Biochemist: How does a nanobody grip a site that mixes exposed strand backbone, greasy side chains and charges of both signs? That is the problem posed by this HIT domain-containing protein from Actinomycetes.

The target sequence is MNPGHLLVIPRAHVADVGTDPVVSAAAMTRAAELAADLPAANVITSKGSAATQTVFHLHIHVVPRADGDGLPLPWTPQHNARTRTPMGDQQ

The starting nanobody is QVQLQESGGGLVQAGGSLRLSCAASGRTSDIYEMGWFRQAPGKEREFVATINMDDGSTYYTDSVKGRFTISRDNAKNTVYLQMNSLKPDDTAVYYCAADVIVTRGVPRGRFYTYWGQGTQVTVSS

In silico complex, binder last:
Amino acid sequence: MNPGHLLVIPRAHVADVGTDPVVSAAAMTRAAELAADLPAANVITSKGSAATQTVFHLHIHVVPRADGDGLPLPWTPQHNARTRTPMGDQQ
Amino acid sequence: QVQLQESGGGLVQAGGSLRLSCAASGRTSDIYEMGWFRQAPGKEREFVATINMDDGSTYYTDSVKGRFTISRDNAKNTVYLQMNSLKPDDTAVYYCAADVIVTRGVPRGRFYTYWGQGTQVTVSS
């Protein structure tokens, strides 16, 4: 599920992307450098437990993508037809 | 928010030794890893050695193993490169680098956030 998944973590302790924009900018620069080497990628960070954050130290995920790899995103079709808001598939 | 200053470069005869120093200032508690790179005229900058600032583990490029030693003094926020048995091919500008962003899923020593200005090492034959 996660081959080639890259993780970008500042050494400085900041809880999330909103805590210290200077630290977040440095981390995002690194994420951009990693993404530049990939033909397709999502760059994702989560703030708060409602966004599924479980470790309160900033993580930026660089997720390589390929056709048909099945990662659900807010704008992709959702196959779970329980008629609830599809927000549960967001990250 | 980290500044790096190299020192200790110079001219030395083949077979000789030099010790390079790199003093870090600013937000030094943010530093996870420090290392040395070098660039000879007409060549691309190449990795030489790195040290993890938390556990002291080291990694070297093959051409310097057994001859160069990287070490640290955390009280002074300084890393050193002891260069022994120097060869003319070691002639280069040596750069100190520091990384404040842990990057998982890539080889060690690939990315660094801050760079020094460099110090010249010239090894005469």
């Amino acid at each position: 599920m996660n081959p080639g998944h890259l993780l970008v973590i500042p050494r400085a302790h900041v809880a999330d992307v909103g805590t210290d924009p200077v630290v977040s900018a440095a981390a995002m620069t690194r994420a951009a450098e990693l993404a530049a080497d990939l033909p397709a990628a999502n760059v994702i960070t989560s703030k708060g437990s409602a966004a599924t954050q479980t470790v309160f130290h900033l993580h930026i995920h660089v997720v390589p993508r390929a056709d048909g790899d099945g990662l659900p995103l807010p704008w992709t079709p959702q196959h779970n037809a329980r008629t609830r808001t599809p927000m549960g598939d967001q990250q | 928010q980290v500044q790096l200053q190299e020192s200790g470069g110079g001219l030395v005869q083949a077979g000789g030794s030099l010790r390079l120093s790199c003093a870090a200032s600013g937000r030094t508690s943010d530093i996870y890893e420090m290392g040395w790179f070098r660039q000879a005229p007409g060549k691309e900058r190449e990795f030489v050695a790195t040290i993890n600032m938390d556990d002291g583990s080291t990694y070297y490029t093959d051409s310097v193993k057994g001859r160069f030693t990287i070490s640290r003094d955390n009280a002074k926020n300084t890393v050193y490169l002891q260069m022994n048995s120097l060869k003319p091919d070691d002639t280069a500008v040596y750069y100190c680098a520091a990384d404040v962003i842990v990057t998982r899923g890539v080889p060690r020593g690939r990315f660094y956030t801050y760079w020094g200005q460099g110090t010249q090492v010239t090894v005469s034959s």

Structural biologist: Its CDR3 runs along a target strand and leans on a helix, while CDR1 and CDR2 reach an adjoining loop. All structures and outcomes here are computed, not measured. Numbering is sequential along each chain, rather than by an antibody scheme.

Biochemist: Take the nanobody's Ile101 to Tyr with Thr113 to Ala. Ile101 packs against the target's Pro10, Ala26, Ala27 and Arg30, and its backbone hydrogen-bonds to Arg30, as does Thr113.

Structural biologist: The pair is predicted to impair binding. Tyr101 reaches the target's Val8 and bonds to the Ala26 backbone, but both hydrogen bonds to Arg30 disappear, and the binder's Val102 stops packing on target Ile9. The larger ring may unsettle the loop, though either mutation could be responsible.

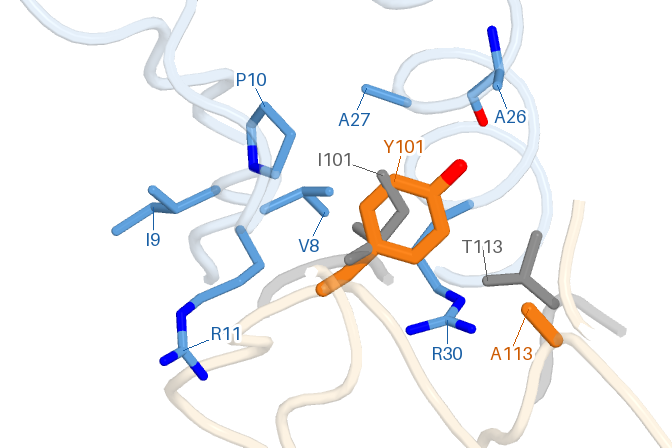
Ile101 to Tyr and Thr113 to Ala near target Pro10, Ala26 and Arg30, with old side chains gray, new ones orange and target residues blue. Throughout, dashed lines are the polar contacts of just the one model drawn; the description keeps to bonds found in a majority of the models.

Biochemist: What about Val100 to Thr with Thr103 to Ile? Val100 pairs backbones with the target's Arg11; Thr103 hydrogen-bonds to its Arg30 and touches Leu34.

Structural biologist: This mutant is computed to be unfavorable. Thr100 keeps the backbone pairing. Ile103 rests against Arg30 and Leu34 but has no hydroxyl to offer, and the binder's Ile101 also loses its bond to Arg30. Packing probably cannot replace those polar contacts.

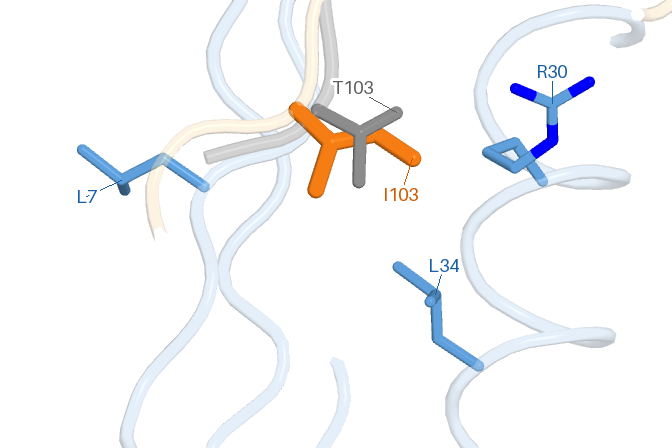
Thr103 to Ile beside target Leu7, Arg30 and Leu34.

Biochemist: And Asp30 to Met with Arg104 to Tyr? The binder's Asp30 touches target Ala12, while Arg104 lies against target Leu7 and pairs with its backbone.

Structural biologist: Predicted binding is essentially unchanged, so the starting design remains the incumbent. Met30 only grazes the target, while Tyr104 keeps the Leu7 contacts and adds Ile9. Either both positions are tolerant or the effects cancel.

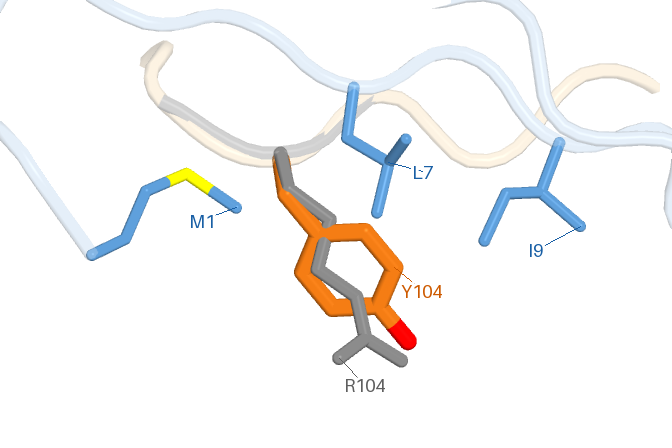
Arg104 to Tyr near target Met1, Leu7 and Ile9.

Biochemist: Suppose Val100 to Thr comes alone, at that backbone contact with the target's Arg11.

Structural biologist: It is predicted to improve binding, and this mutant becomes the incumbent. The pairing persists, and the binder's Ile31 gains a backbone bond to Arg11 while Thr113 loses its bond to Arg30. That trade does not clearly explain the gain. It does point to Thr103 to Ile as the liability in the earlier pair.

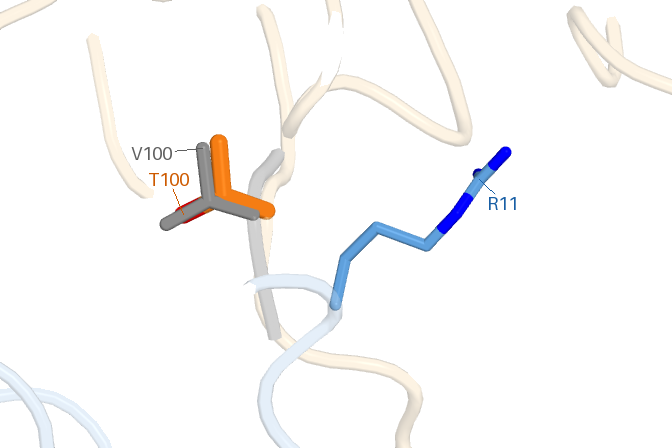
Val100 to Thr beside target Arg11.

Biochemist: Now Ile31 to Tyr with Tyr112 to Arg. Ile31 has that backbone bond to the target's Arg11, and Tyr112 just brushes its Arg30.

Structural biologist: Together they are computed to be strongly unfavorable. Both positions keep their contacts; the binder's Asp30 leaves target Ala12, and Thr113 regains Arg30. Placing one arginine near another may cause repulsion, but the contacts hardly account for so large an effect.

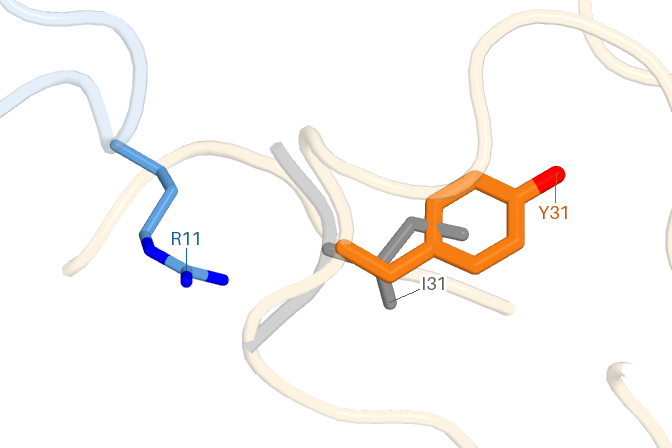
Ile31 to Tyr beside target Arg11.

Biochemist: How do Gly105 to Phe and Val106 to Ile fare? Both original residues skim the target's Leu6, and Val106 also skims Leu34.

Structural biologist: They are predicted to impair binding. Ile106 packs against Leu34, but Phe105 finds no stable partner. CDR1 loses contacts with target Ala12 and Arg11, while its Arg27 forms a salt bridge with target Asp20. Such distant changes suggest that the binder shifts.

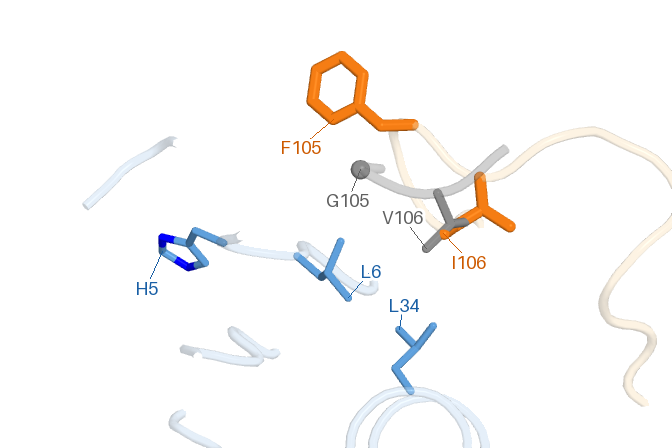
Gly105 to Phe and Val106 to Ile near target His5, Leu6 and Leu34.

Biochemist: Consider Asp99 to Ser with Phe111 to Glu. Asp99 forms a salt bridge with the target's Arg30, and Phe111 covers Arg30, Glu33 and Leu34 on the helix.

Structural biologist: The mutant is computed to be highly unfavorable, and no reliable binding arrangement emerges. Plausibly it suffers twice, losing a charge partner for Arg30 and swapping a ring for a carboxylate near the acidic Glu33.

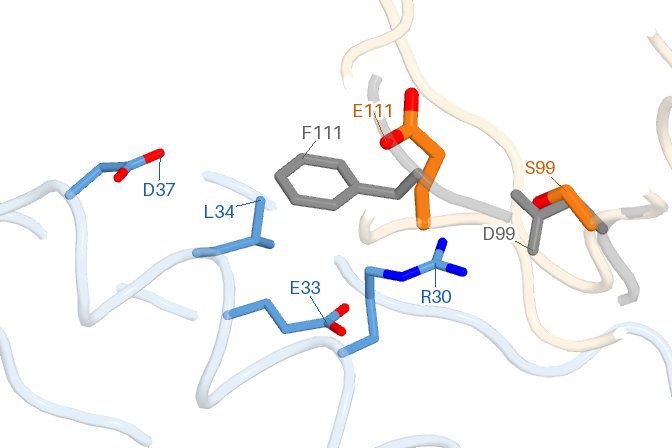
Asp99 to Ser and Phe111 to Glu, overlaid on the incumbent's pose near target Arg30, Glu33, Leu34 and Asp37.

Biochemist: What of Asp54 to Asn with Tyr112 to Phe? Asp54 makes a salt bridge to the target's Arg11, whereas Tyr112 has little contact with Arg30.

Structural biologist: These conservative mutations are predicted to impair binding. Asn54 barely reaches Arg11, and the binder's Ile31 loses its bond there, although Val102 gains a contact. Phe112 stays peripheral, making the missing charge the likelier cause.

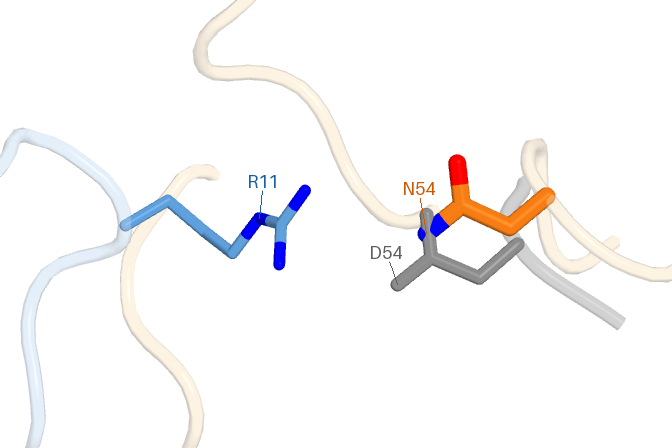
Asp54 to Asn beside target Arg11.

Biochemist: Then Ser29 to Gln with Val102 to Ile? Ser29 grazes the target's Arg11; Val102 packs against its Ile9 and pairs with that residue's backbone.

Structural biologist: This combination is computed to be favorable, and both mutations join Thr100 in the incumbent. Ile102 holds Ile9 and also reaches Arg11, while Gln29 stays marginal and the binder's Ile31 loses its backbone bond. The extra carbon may fill space beside the strand, though its contribution is not isolated.

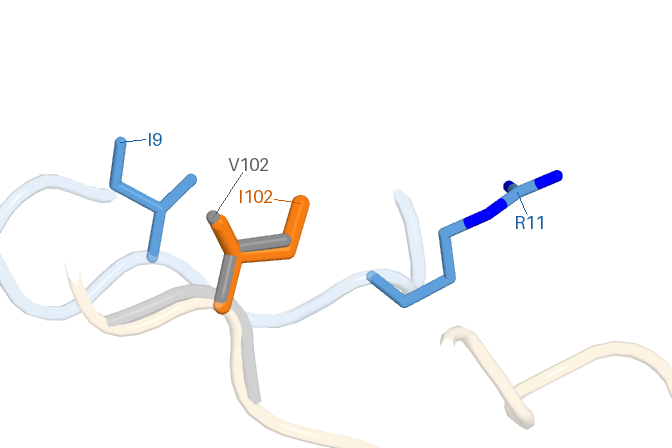
Val102 to Ile beside target Ile9 and Arg11.

Biochemist: Take Arg104 to Ile with Gly105 to Leu. Arg104 has backbone and packing contacts with the target's Leu7, and Gly105 skims Leu6.

Structural biologist: The pair is predicted to impair binding severely. Ile104 preserves the Leu7 contacts and adds Ile9, but Leu105 makes no lasting contact, and the bridge from binder Arg27 to target Asp20 returns. Suspicion falls on replacing glycine, which allows backbone angles that other residues resist.

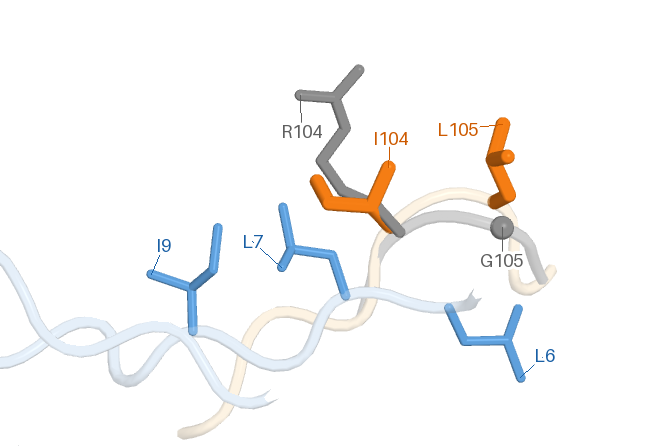
Arg104 to Ile and Gly105 to Leu near target Leu6, Leu7 and Ile9.

Biochemist: And Asp54 to Arg with Gly105 to Val? Those positions supply the salt bridge to target Arg11 and the light touch on Leu6.

Structural biologist: That is computed to be strongly unfavorable, with no dependable placement on the target. Charge reversal would repel Arg11, and a branched residue could strain the loop at 105. Their effects cannot be separated.

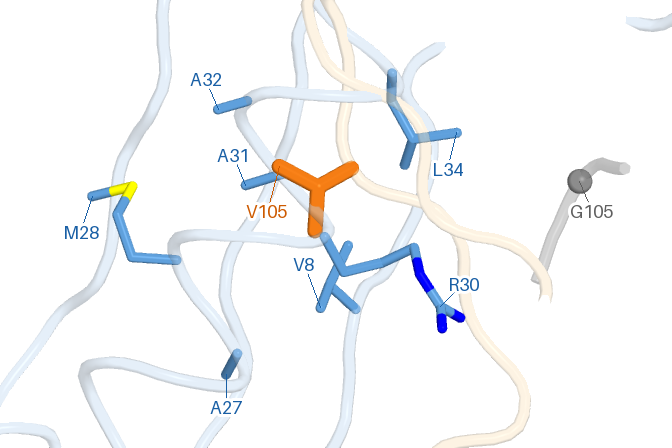
Gly105 to Val, overlaid on the incumbent's pose, with target residues including Val8, Arg30 and Leu34.

Biochemist: What happens with Thr103 to Gln and Arg110 to Tyr? Thr103 bonds to the target's Arg30 and touches Leu34; Arg110 forms a salt bridge with its Asp37.

Structural biologist: This mutant is predicted to impair binding greatly. Gln103 still engages Arg30 and Leu34, and the binder's Phe111 adds a backbone bond to Arg30, but Tyr110 has no steady partner. The lost salt bridge is a plausible cause, although the longer glutamine may also fit poorly.

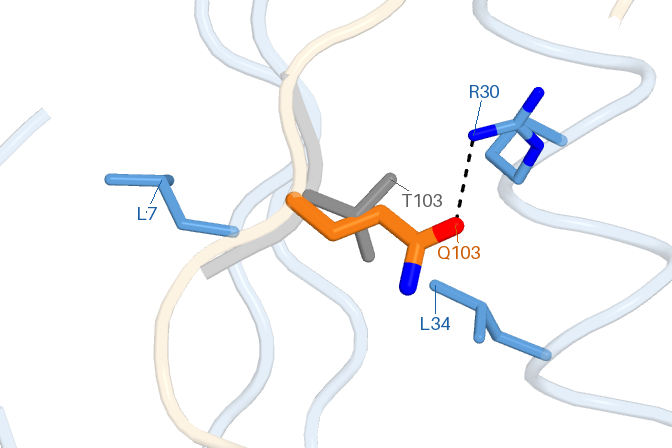
Thr103 to Gln beside target Leu7, Arg30 and Leu34.

Biochemist: How about Arg104 to Ser with Gly105 to Tyr, again where the binder meets target Leu7 and grazes Leu6?

Structural biologist: The outcome is computed to be unfavorable. Ser104 keeps the Leu7 contacts and adds a hydrogen bond to its backbone, while Tyr105 merely brushes target His5 and Leu6. With the strand pairing intact, the lost glycine is again suspect.

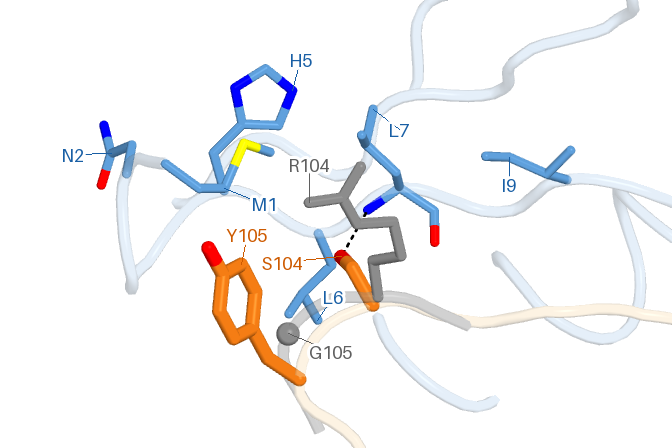
Arg104 to Ser and Gly105 to Tyr near target His5, Leu6, Leu7 and Ile9.

Biochemist: Consider Ile102 to Thr alone. Ile102 pairs backbones with the target's Ile9 and packs against both Ile9 and Arg11.

Structural biologist: It is predicted to impair binding sharply. Thr102 retains the Ile9 contacts but loses Arg11. Threonine is branched like isoleucine, yet smaller and polar, so this spot probably needs hydrocarbon bulk.

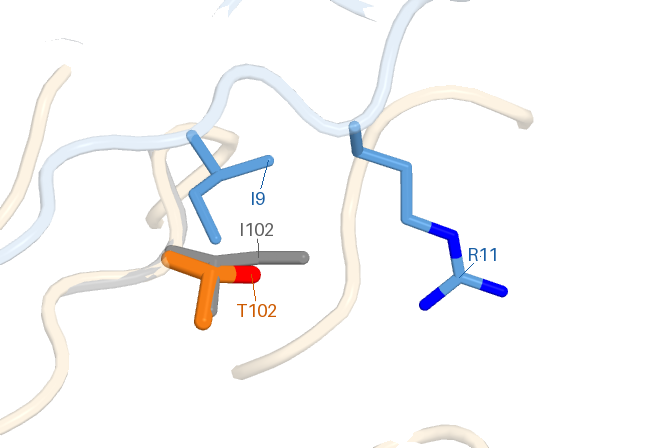
Ile102 to Thr beside target Ile9 and Arg11.

Biochemist: Now Arg104 to Ile with Phe111 to Tyr. Arg104 lies along the target's Leu7, and Phe111 covers its Arg30, Glu33 and Leu34.

Structural biologist: They are predicted to improve binding, and both enter the incumbent. Each keeps the same partners, so the contacts leave the gain unexplained. Isoleucine favors strand geometry, and a tyrosine hydroxyl might suit the charged helix surface. Evidently Ile104 is acceptable, which further implicates Leu105 in the earlier pairing.

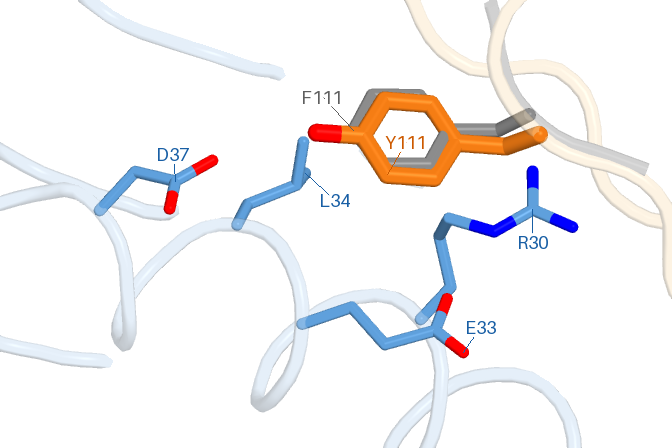
Phe111 to Tyr beside target Arg30, Glu33, Leu34 and Asp37.

Biochemist: What about Tyr32 to Gly with Ile102 to Leu? Both original side chains press on the target's Arg11, and Ile102 also holds Ile9.

Structural biologist: The mutant is computed to be unfavorable. Gly32 scarcely reaches Arg11, and Leu102 keeps only the Ile9 contacts. Uncovering the arginine from two sides likely costs packing, in unknown shares.

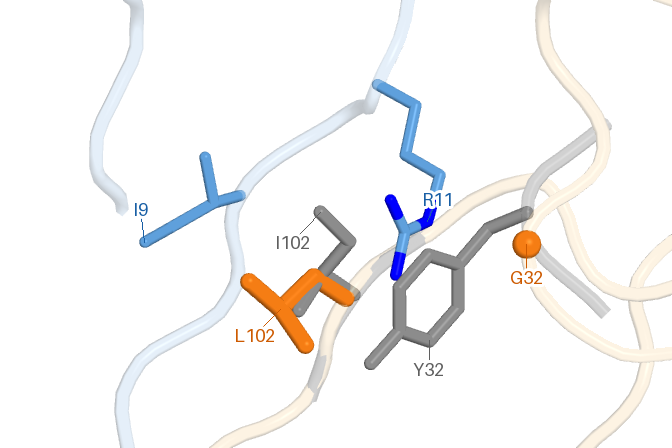
Tyr32 to Gly and Ile102 to Leu near target Ile9 and Arg11.

Biochemist: And Gly105 to Trp by itself, where glycine skims the target's Leu6?

Structural biologist: That single mutation is predicted to impair binding severely. Trp105 only grazes target His5, while the binder's Arg27 engages target Asp20 and Val22, again suggesting a shifted pose. Every mutant that replaces this glycine fares worse, consistent with a need for flexibility or minimal bulk.

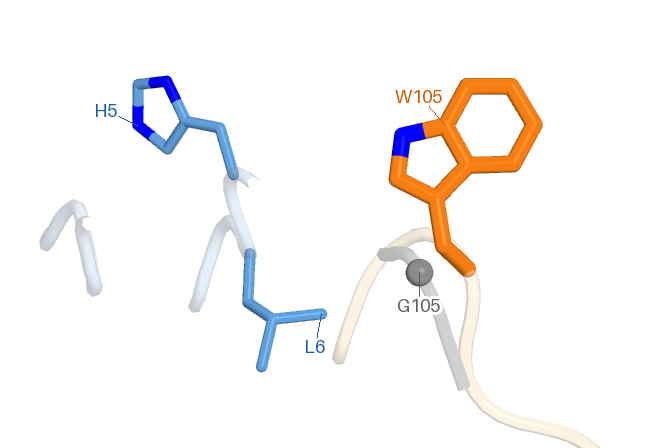
Gly105 to Trp near target His5 and Leu6.

Biochemist: Which design comes out best overall?

Structural biologist: The one carrying Ser29 to Gln, Val100 to Thr, Val102 to Ile, Arg104 to Ile and Phe111 to Tyr. It is predicted to bind far better than the start, with a confidently modelled interface.

Its sequence is QVQLQESGGGLVQAGGSLRLSCAASGRTQDIYEMGWFRQAPGKEREFVATINMDDGSTYYTDSVKGRFTISRDNAKNTVYLQMNSLKPDDTAVYYCAADTIITIGVPRGRYYTYWGQGTQVTVSS

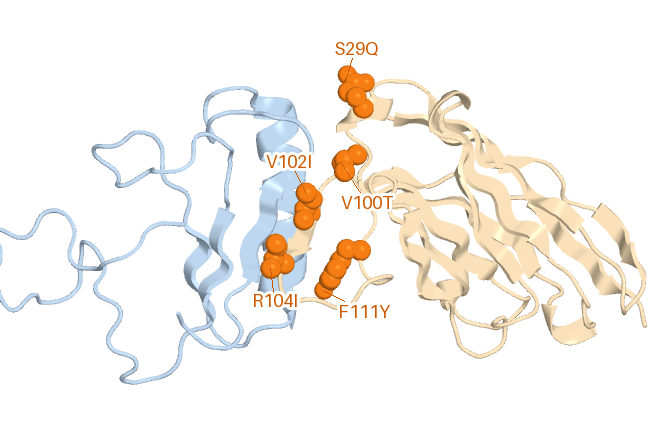
The final complex, with the target pale blue, the binder pale orange and side chains that differ from the start as orange spheres.

Biochemist: So what does this target want from a binder?

Structural biologist: The predictions favor a CDR3 whose positions 100, 102 and 104 pair backbones with the target's Arg11, Ile9 and Leu7. They prefer threonine at 100, hydrophobic isoleucine at 102 and glycine at 105, while 104 seems more tolerant.

On the helix, they favor surrounding the target's Arg30 with the binder's acidic Asp99, aliphatic Ile101, hydroxyl-bearing Thr103 and Thr113, and an aromatic ring at 111. The target's Arg11 appears to want the charge of Asp54 and the cover of Tyr32. Much of this rests on paired mutations, and the case for the binder's Arg110 is less certain, since its bridge to target Asp37 is not among the final contacts.

The predictions argue against a polar residue at 102, a side chain at 105, and removing the acids that face the target's arginines, even when a mutant gains contacts elsewhere.